Edits to a minibinder against a ThuA-like domain-containing protein

The target is a ThuA-like domain-containing protein from Puniceicoccales.

Target sequence: MNGNMSQNALIFYGGWSGHSPDVIARRFADSLTGNDYDVELCEGLDCLDEAERLAEFDLIIPCVTMAELSAERESALTQAIHNGTGLAGTHGAGDAFRGALNYCHMMGGQFVSHPHVGDYTVRVTQAEHALTADLPQQFNYNSEQYYLHVDPGNDVLLATDYHYEGKTINMPVAWTKNWGIGKVFYCALGHKPEEYDEHLHVWNFIVDGALWAARKPV

Starting binder sequence: GAEEVREAIEEFEEIHEALERILDRLYAIARELGGFNPYISRAIDTSQFINYKVEVVIAALERLLERLEQ

Computed backbone of the complex, before any changes:
């Protein structure tokens, strides 16, 4: 038994079943356990009622879409990240809590629509960043192509283009940012869990992003 | 009573399954149309939201059933 419990994560999941939140949450848990994290899985949002406890986690991952978030729970979550807990989310986490503007501000964006479903190209926007150094410079993806309103201050790592009404719209796909002293990572890819099996480089990038965001031992 | 609540749950589950089939059709239409299309996108997004709200109704009815069968 390794008695060193130096890093821990909270993964909470719920909301709309169409994103298979329980499957995604367990996939994160398996990957983090493989990186020596102690992982707590929470079905629903009740874990957010214990504000002081949230600050004890090195990393929090919401696997939630379209759920409701009370002002008290939003404050607890955003304060934990502001004070140093890392935050990582994928796809539906950008649509977790519609109307929760502090959450959206912290996450660095909010889902608006997916006006294209089908094939599209994702490209790396910062080739020298540690998180993207091992990704292909660009790759094809087939799924919902998210249209997001995003924080202009995000450090964009991946992007994709829309062509609409004679205009090219450069849309961020993945980014990092800070929220206070907490680090935030988000990647929009992954509507269905099978997409991560088909695009393992995307899943590896997401796990690397979560590990990057996690608070590090002093 | 509990029997009527079970029947309502079953009916909402049928609606949920129907919406999933409709979503599959809407995705197929979207793929065929290609490119940026705000109309099909709105139909898909709204259908996903309705499907979620059906799940919310089912969950509430399941909690009621638990209390009635207690």
């Amino acid at each position: 038994m390794n008695g060193n419990m130096s890093q821990n994560a909270l993964i909470f999941y719920g909301g709309w079943s169409g994103h298979s939140p329980d499957v995604i949450a367990r996939r994160f848990a398996d990957s983090l356990t493989g990186n020596d994290y102690d992982v707590e899985l929470c079905e629903g949002l009740d874990c957010l009622d214990e504000a002081e406890r949230l600050a004890e986690f090195d990393l929090i991952i919401p696997c939630v879409t379209m759920a409701e978030l009370s002002a008290e729970r939003e404050s607890a979550l955003t304060q934990a990240i502001h004070n140093g807990t890392g935050l990582a989310g994928t796809h539906g986490a950008g649509d977790a809590f519609r109307g929760a503007l502090n959450y959206c501000h912290m996450m660095g964006g909010q889902f608006v629509s997916h006006p294209h479903v089908g094939d599209y190209t994702v490209r790396v926007t910062q080739a020298e960043h540690a998180l993207t150094a091992d990704l292909p410079q660009q790759f094809n993806y087939n799924s919902e192509q998210y249209y997001l309103h995003v924080d202009p201050g995000n450090d964009v790592l991946l992007a994709t283009d829309y062509h609409y009404e004679g205009k090219t719209i450069n849309m961020p796909v993945a980014w990092t940012k800070n929220w206070g002293i907490g680090k935030v990572f988000y990647c929009a890819l992954g509507h269905k869990p099978e997409e991560y099996d088909e695009h393992l480089h995307v899943w590896n990038f997401i796990v690397d992003g979560a590990l990057w965001a996690a608070r590090k031992p002093v | 009573g509990a029997e009527e609540v079970r029947e309502a749950i079953e009916e909402f589950e049928e609606i949920h399954e129907a919406l999933e089939r409709i979503l599959d059709r809407l995705y197929a239409i979207a793929r065929e149309l290609g490119g940026f299309n705000p109309y099909i996108s709105r139909a898909i997004d709204t259908s996903q939201f309705i499907n979620y709200k059906v799940e919310v109704v089912i969950a509430a009815l399941e909690r009621l059933l638990e209390r009635l069968e207690q």

All structures and outcomes here come from computing and comparing predicted complexes, not from measurement.

1. The first mutant makes F49V and N51Q in the binder's helix 2, where F49 rests on target M66 and N51 grazes target W16. The modeled complex suggests that the pair tightens binding over the starting design, so this mutant becomes the incumbent, the best design so far and the base for further edits. V49 still meets M66 and Q51 hydrogen-bonds to W16, though binder K53 loses its salt bridge to target E68. Glutamine's longer reach may help, but neither edit is tested alone.

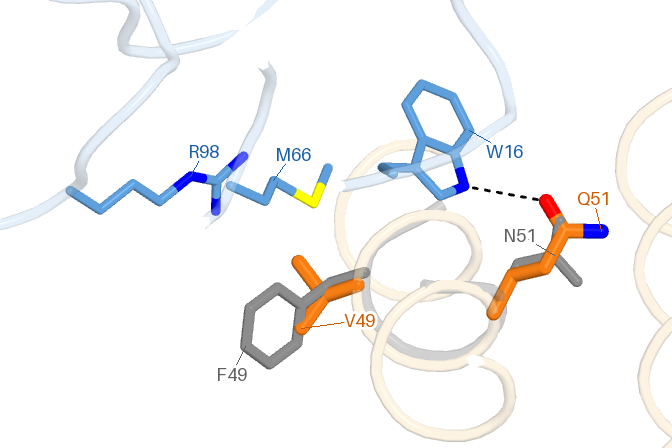
F49V and N51Q near target W16, M66 and R98, with old side chains gray, new ones orange and target residues blue. Each close-up shows one of several predicted models, with close polar atoms joined by dashes; a bond that most other predictions lack is treated as absent in the text.

2. I44Y and E55W put aromatic rings on helix 2, where I44 lies against target H114 and E55 hydrogen-bonds to the backbone and side chain of target S17. After these edits, the binder is predicted to bind far more loosely, and both are dropped. It cannot be placed reliably on the target, so crowding and lost hydrogen bonds are only possible causes.

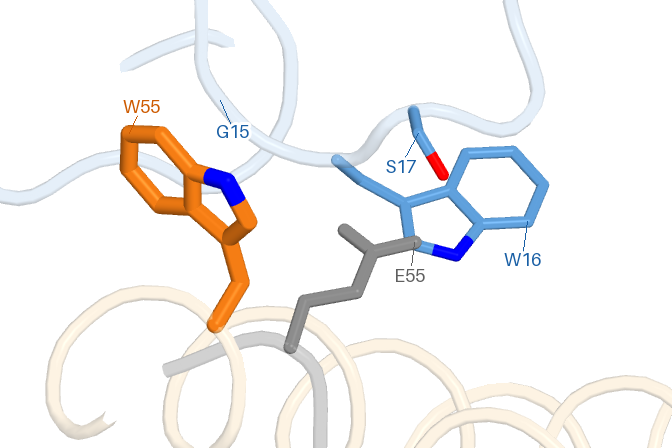
E55W beside target G15, W16 and S17.

3. F36Y adds a hydroxyl to a ring in the binder's loop that nestles among target P115, Y147, Y162 and Y164. The predicted hold on the target is neither tighter nor looser, so F36 stays. Tyrosine keeps only P115 and Y164, which suggests that the other two contacts are dispensable.

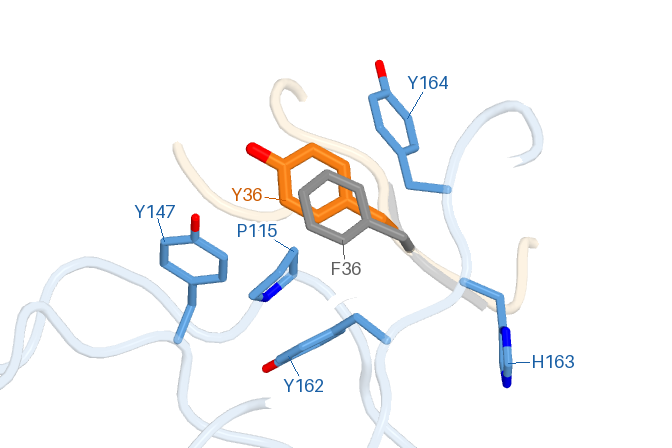
F36Y among target P115, Y147, Y162, H163 and Y164.

4. The same loop edit, F36Y, now comes with Q48Y in helix 2, where Q48 leans on target W16. The modeled complex suggests that the pair greatly loosens binding versus the incumbent, and it is discarded. No dependable bound arrangement emerges. Since F36Y alone is tolerated, suspicion falls on Q48Y, whose ring may not fit beside W16.

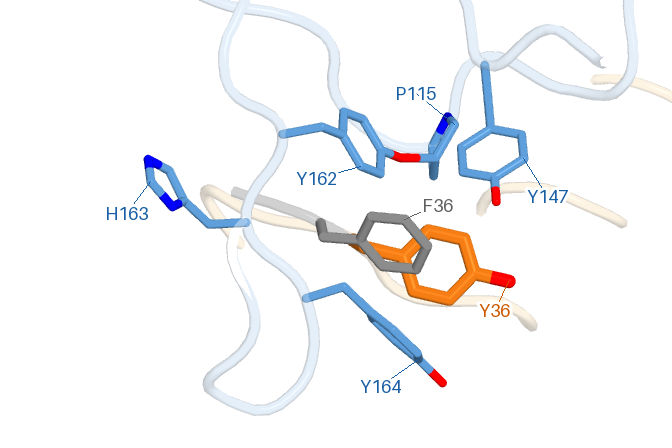
The F36Y edit of this pair, with target P115, Y147, Y162, H163 and Y164.

5. Y39H changes a helix 2 residue that has no lasting contact with the target. After this edit, the binder is expected to bind tighter, and H39 joins the incumbent. Histidine makes no lasting contact either, so the contacts do not explain the gain.

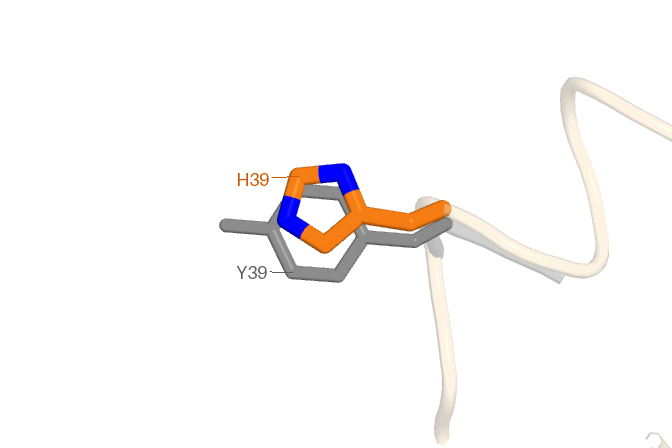
Y39H, with no target residue close enough to draw.

6. E17S and E20D in helix 1 accompany P38M at the start of helix 2, and none of the old residues steadily touches the target. The predicted hold is tighter, and all three edits carry forward. Only M38 gains a contact, against target P115. A flexible nonpolar side chain plausibly suits that proline ring, though the three effects are not separated.

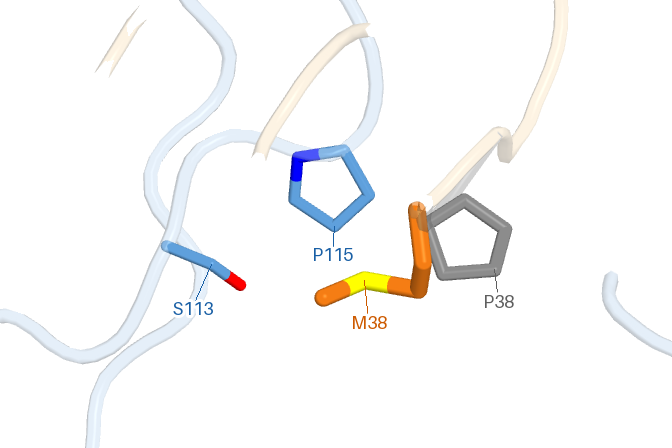
P38M beside target S113 and P115.

7. G34Q alters a loop glycine that brushes target H116, and Y52W enlarges a helix 2 ring lying on target G15, W16 and M66. The modeled complex suggests essentially unchanged binding, so the incumbent stands. Q34 still only brushes H116, while W52 trades G15 for target A67 and hydrogen-bonds to the M66 backbone. Binder M38 reaches target S113, but binder Y27 loses its hydrogen bond to target H191. The gains and losses may cancel.

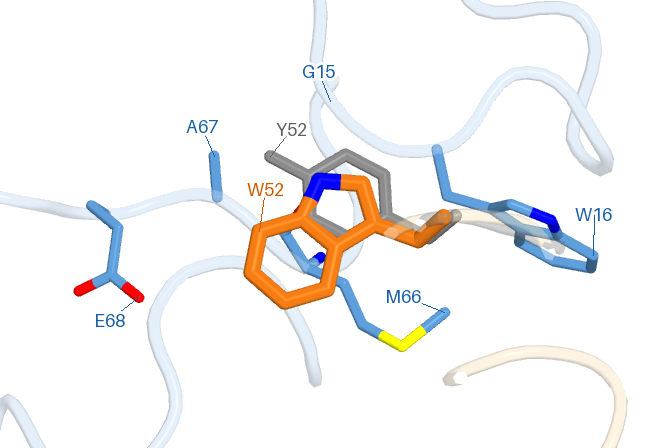
Y52W with target G15, W16, M66, A67 and E68.

8. I44L moves the branch point of the helix 2 side chain that meets target H114. After this edit, the binder is predicted to bind about as before, and I44 stays. Leucine keeps the contact, and binder Q48 gains a hydrogen bond to H114 without evident benefit. Either aliphatic shape seems to fit.

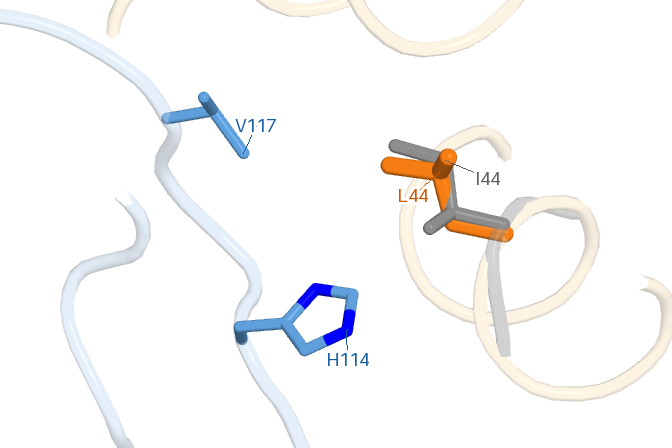
I44L beside target H114 and V117.

9. E66A removes a charge near the far end of helix 2, away from the interface. The computed hold is about the same, and the edit is not kept. Alanine also stays clear of the target, which probably accounts for the result.

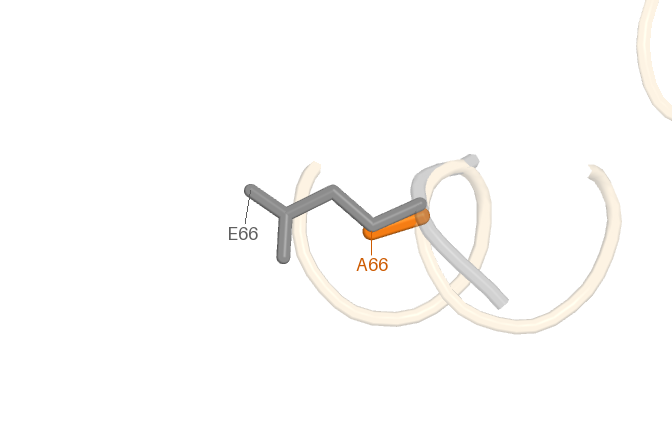
E66A, with no target residue in drawing range.

10. E4A in helix 1 joins I50T and R67E in helix 2, all at positions without stable target contacts. The modeled complex suggests no real change in binding, and the incumbent remains. The new residues likewise fail to engage the target. Binder Q48 picks up a hydrogen bond to target H114, again with no apparent advantage.

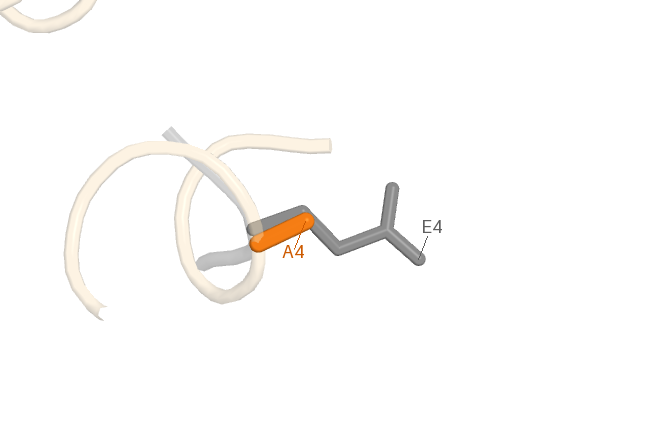
E4A, with no target residue near enough to show.

11. S41Q, Q51F and E55L replace three hydrogen-bonding residues of helix 2, whose target partners are the H114 backbone, W16 and S17, respectively. After these edits, the binder is expected to bind much more loosely, and none is kept. Its placement is too uncertain to read contacts from. Phenylalanine and leucine side chains cannot make the old bonds, a plausible cause, but no single edit can be blamed.

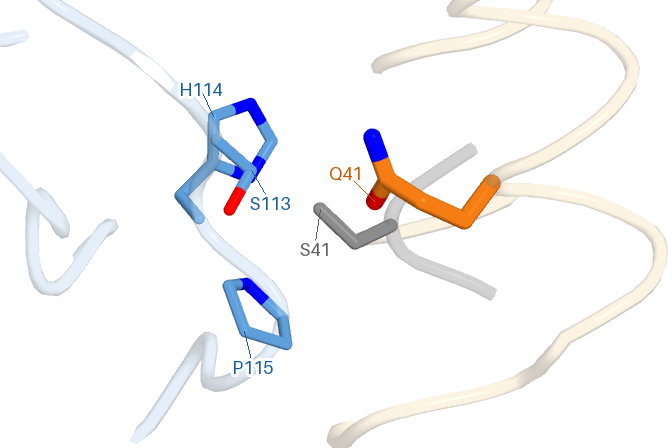
S41Q beside target S113, H114 and P115.

12. F36I puts a branched aliphatic group in place of the loop ring that touches target P115, Y147, Y162 and Y164. The predicted hold is neither tighter nor looser, and F36 is retained. Isoleucine keeps all but Y147, while binder Y52 adds a contact with target A67. This patch appears to accept hydrophobic bulk without requiring a ring.

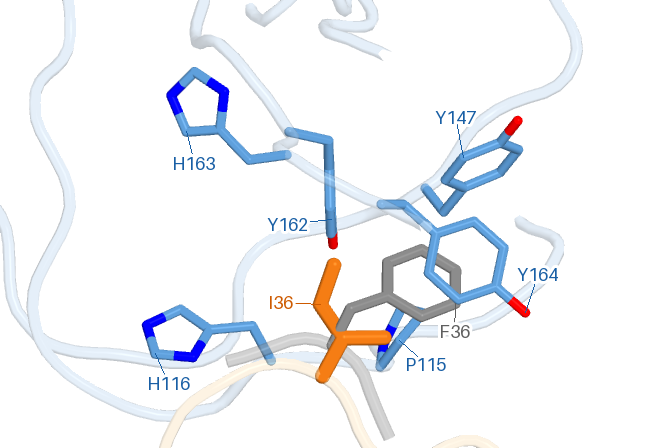
F36I among target P115, H116, Y147, Y162, H163 and Y164.

13. E55H alone replaces the helix 2 glutamate that hydrogen-bonds to both the backbone and side chain of target S17. The modeled complex suggests that this greatly loosens binding, so E55 stays. Histidine finds no steady partner, and a contact gained between binder M38 and target S113 does not compensate. A carboxylate can accept bonds from a backbone amide and a hydroxyl together, an arrangement histidine probably cannot reproduce here.

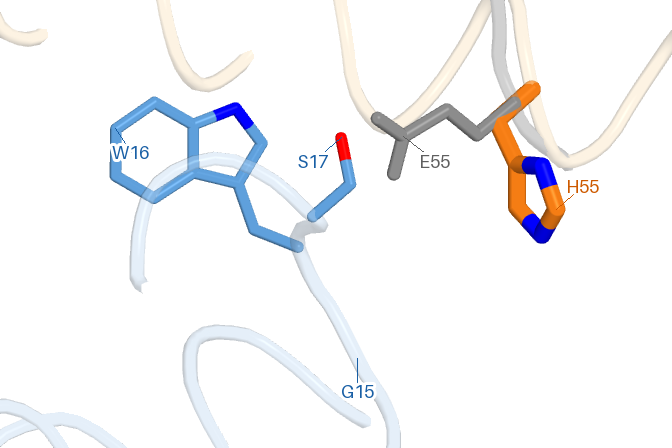
E55H beside target G15, W16 and S17.

14. H16M and A30V in helix 1 come with Y52D in helix 2. Binder H16 skims target S17, A30 touches target V117, and Y52 covers target G15, W16 and M66. After these edits, the binder is predicted to bind more loosely, and the incumbent stands. M16 has no steady contact, V30 keeps V117, and D52 loses G15 but hydrogen-bonds to the W16 backbone. Binder Y27 also loses its bond to target H191, and binder V49 leaves M66. Putting a charge on a largely nonpolar patch may be the cost, though Y52D is not isolated.

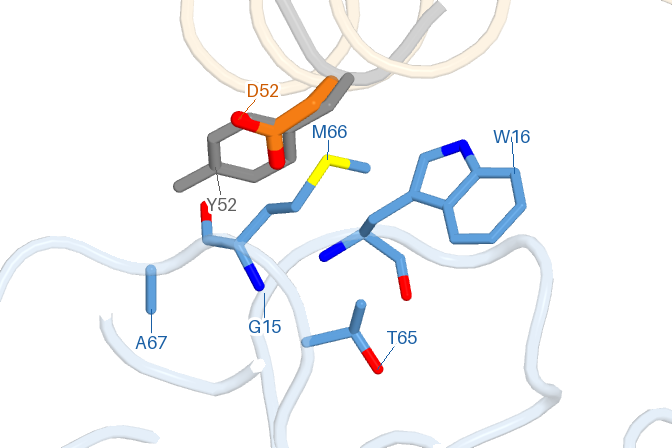
Y52D with target G15, W16, T65, M66 and A67.

15. R25E reverses a charge on helix 1, at a position with no persistent target contact. The predicted hold is tighter, and E25 enters the incumbent. Glutamate has no persistent contact either, leaving the gain unexplained, although longer-range electrostatics could contribute.

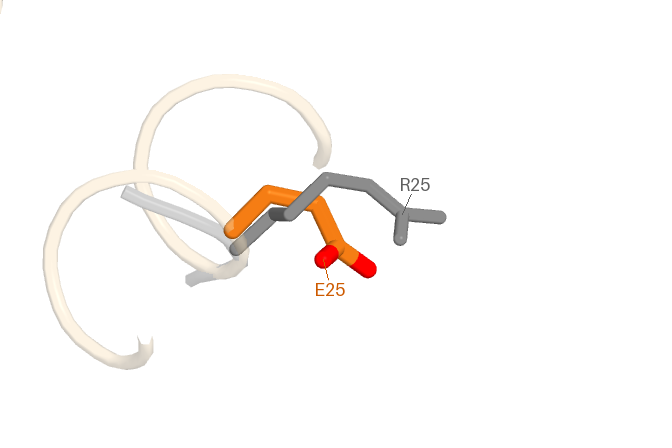
R25E, with no target residue close enough to appear.

16. A28R changes a helix 1 residue outside the interface, while M38P restores proline where the helix 2 methionine now lies against target S113 and P115. The modeled complex suggests looser binding than the incumbent's, and both edits are dropped. R28 finds no stable partner, and P38 only grazes P115. This supports a role for methionine's packing, although position 38 is never edited alone.

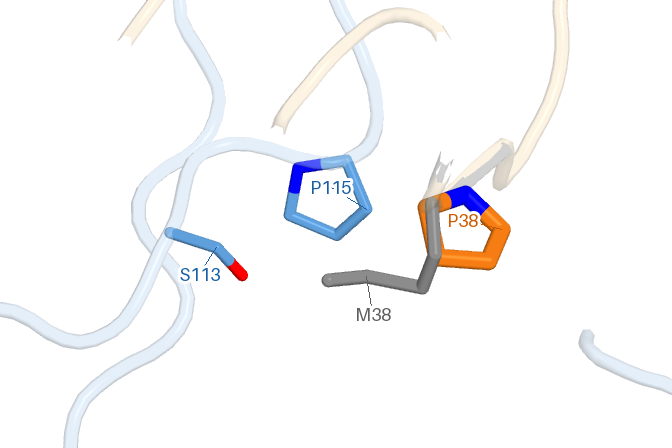
M38P beside target S113 and P115.

17. F36I in the loop is combined with D45E and E55Y in helix 2. F36 sits against target P115, Y147, Y162 and Y164, D45 forms a salt bridge with target R98, and E55 bonds to target S17. After these edits, the binder is expected to bind more loosely, and none carries forward. I36 touches target P115, H116 and Y164, E45 leaves R98 to hydrogen-bond with target S113 and the H114 backbone, and Y55 disengages. Binder Q48 gains a bond to target E144, while binder N37 loses its backbone bond to P115. Losing E55 is the likeliest cause, and the new bonds may explain why the drop is smaller than with E55H.

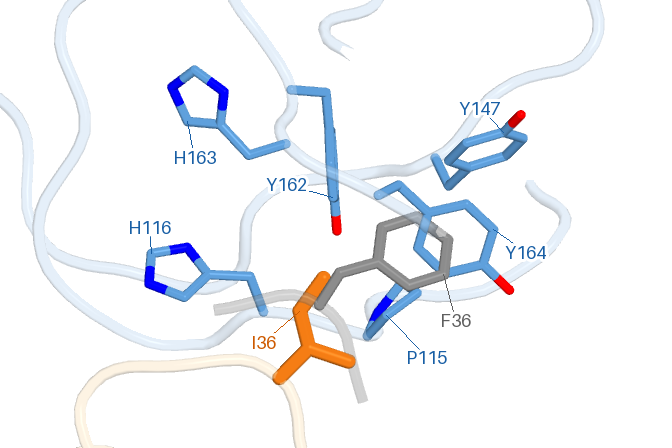
The F36I edit of this trio, with target P115, H116, Y147, Y162, H163 and Y164.

18. S41N and I44W enlarge two helix 2 residues at target H114, where S41 bonds to the backbone and I44 supplies packing. The predicted hold is far looser, and the incumbent remains. N41 only skims target S113 and H114, while W44 rests on H114 and hydrogen-bonds to it. Binder F36 shifts from target Y147 toward H114 and V117, gaining a backbone bond to P115, and binder Y27 and A30 lose their links to target H191 and V117, respectively. The added bulk seems to unseat neighboring contacts, though the two edits are not separated.

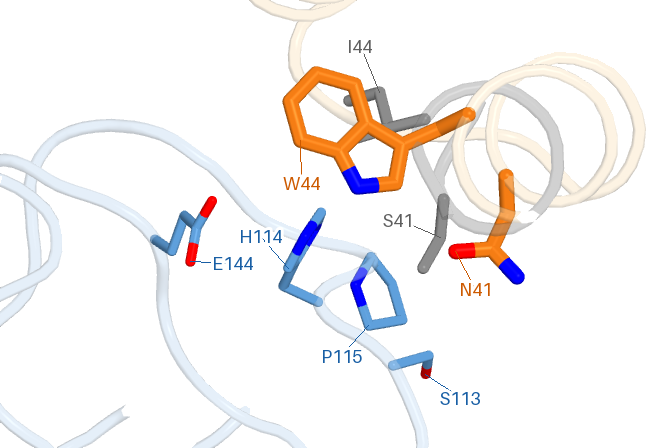
I44W and S41N with target S113, H114, P115 and E144.

The best design overall is mutant 15, which carries E17S, E20D, R25E, P38M, Y39H, F49V and N51Q. It is predicted to bind far better than the starting design, and its interface is modeled with confidence.

Final binder sequence: GAEEVREAIEEFEEIHSALDRILDELYAIARELGGFNMHISRAIDTSQVIQYKVEVVIAALERLLERLEQ

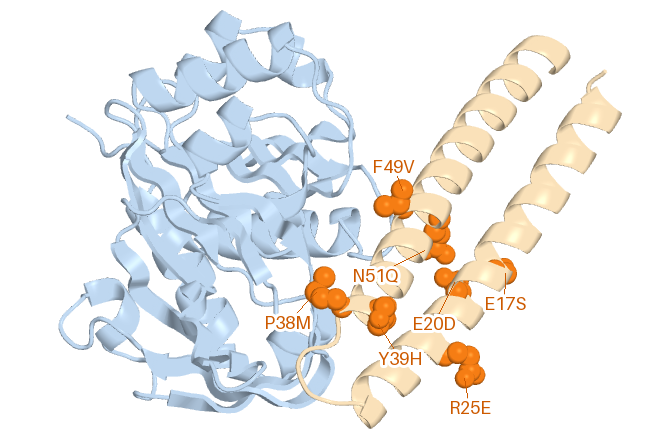
The whole final complex, with the target pale blue, the binder pale orange and side chains that differ from the start as orange spheres.

The predictions favor a binder that presents glutamate at position 55 to target S17, the clearest requirement, since every mutant replacing it fares worse. Nearby, they favor Q48 and Q51 against target W16, V49 on target M66, and an aromatic residue at 52, either tyrosine or tryptophan, across both. Around target H114, they favor a small hydrogen-bonding S41 and isoleucine or leucine at 44, with M38 on target S113 and P115 and D45 paired with target R98. Several of these preferences rest on combined edits.

In the binder's loop, position 36 accepts phenylalanine, tyrosine or isoleucine against target P115 and Y164, while N37 bonds backbone to backbone with P115. On helix 1, Y27, A30 and R31 gather on target V117, with Y27 hydrogen-bonding to target E144 and H191 and R31 to target N142, though Y27, R31 and N37 are never varied. Binder E25 and H39 are favored for reasons the contacts do not reveal. The predictions argue against losing the carboxylate at 55 and, less certainly, against larger side chains at 41, bulky rings at 44 or 48, aspartate at 52 and proline at 38.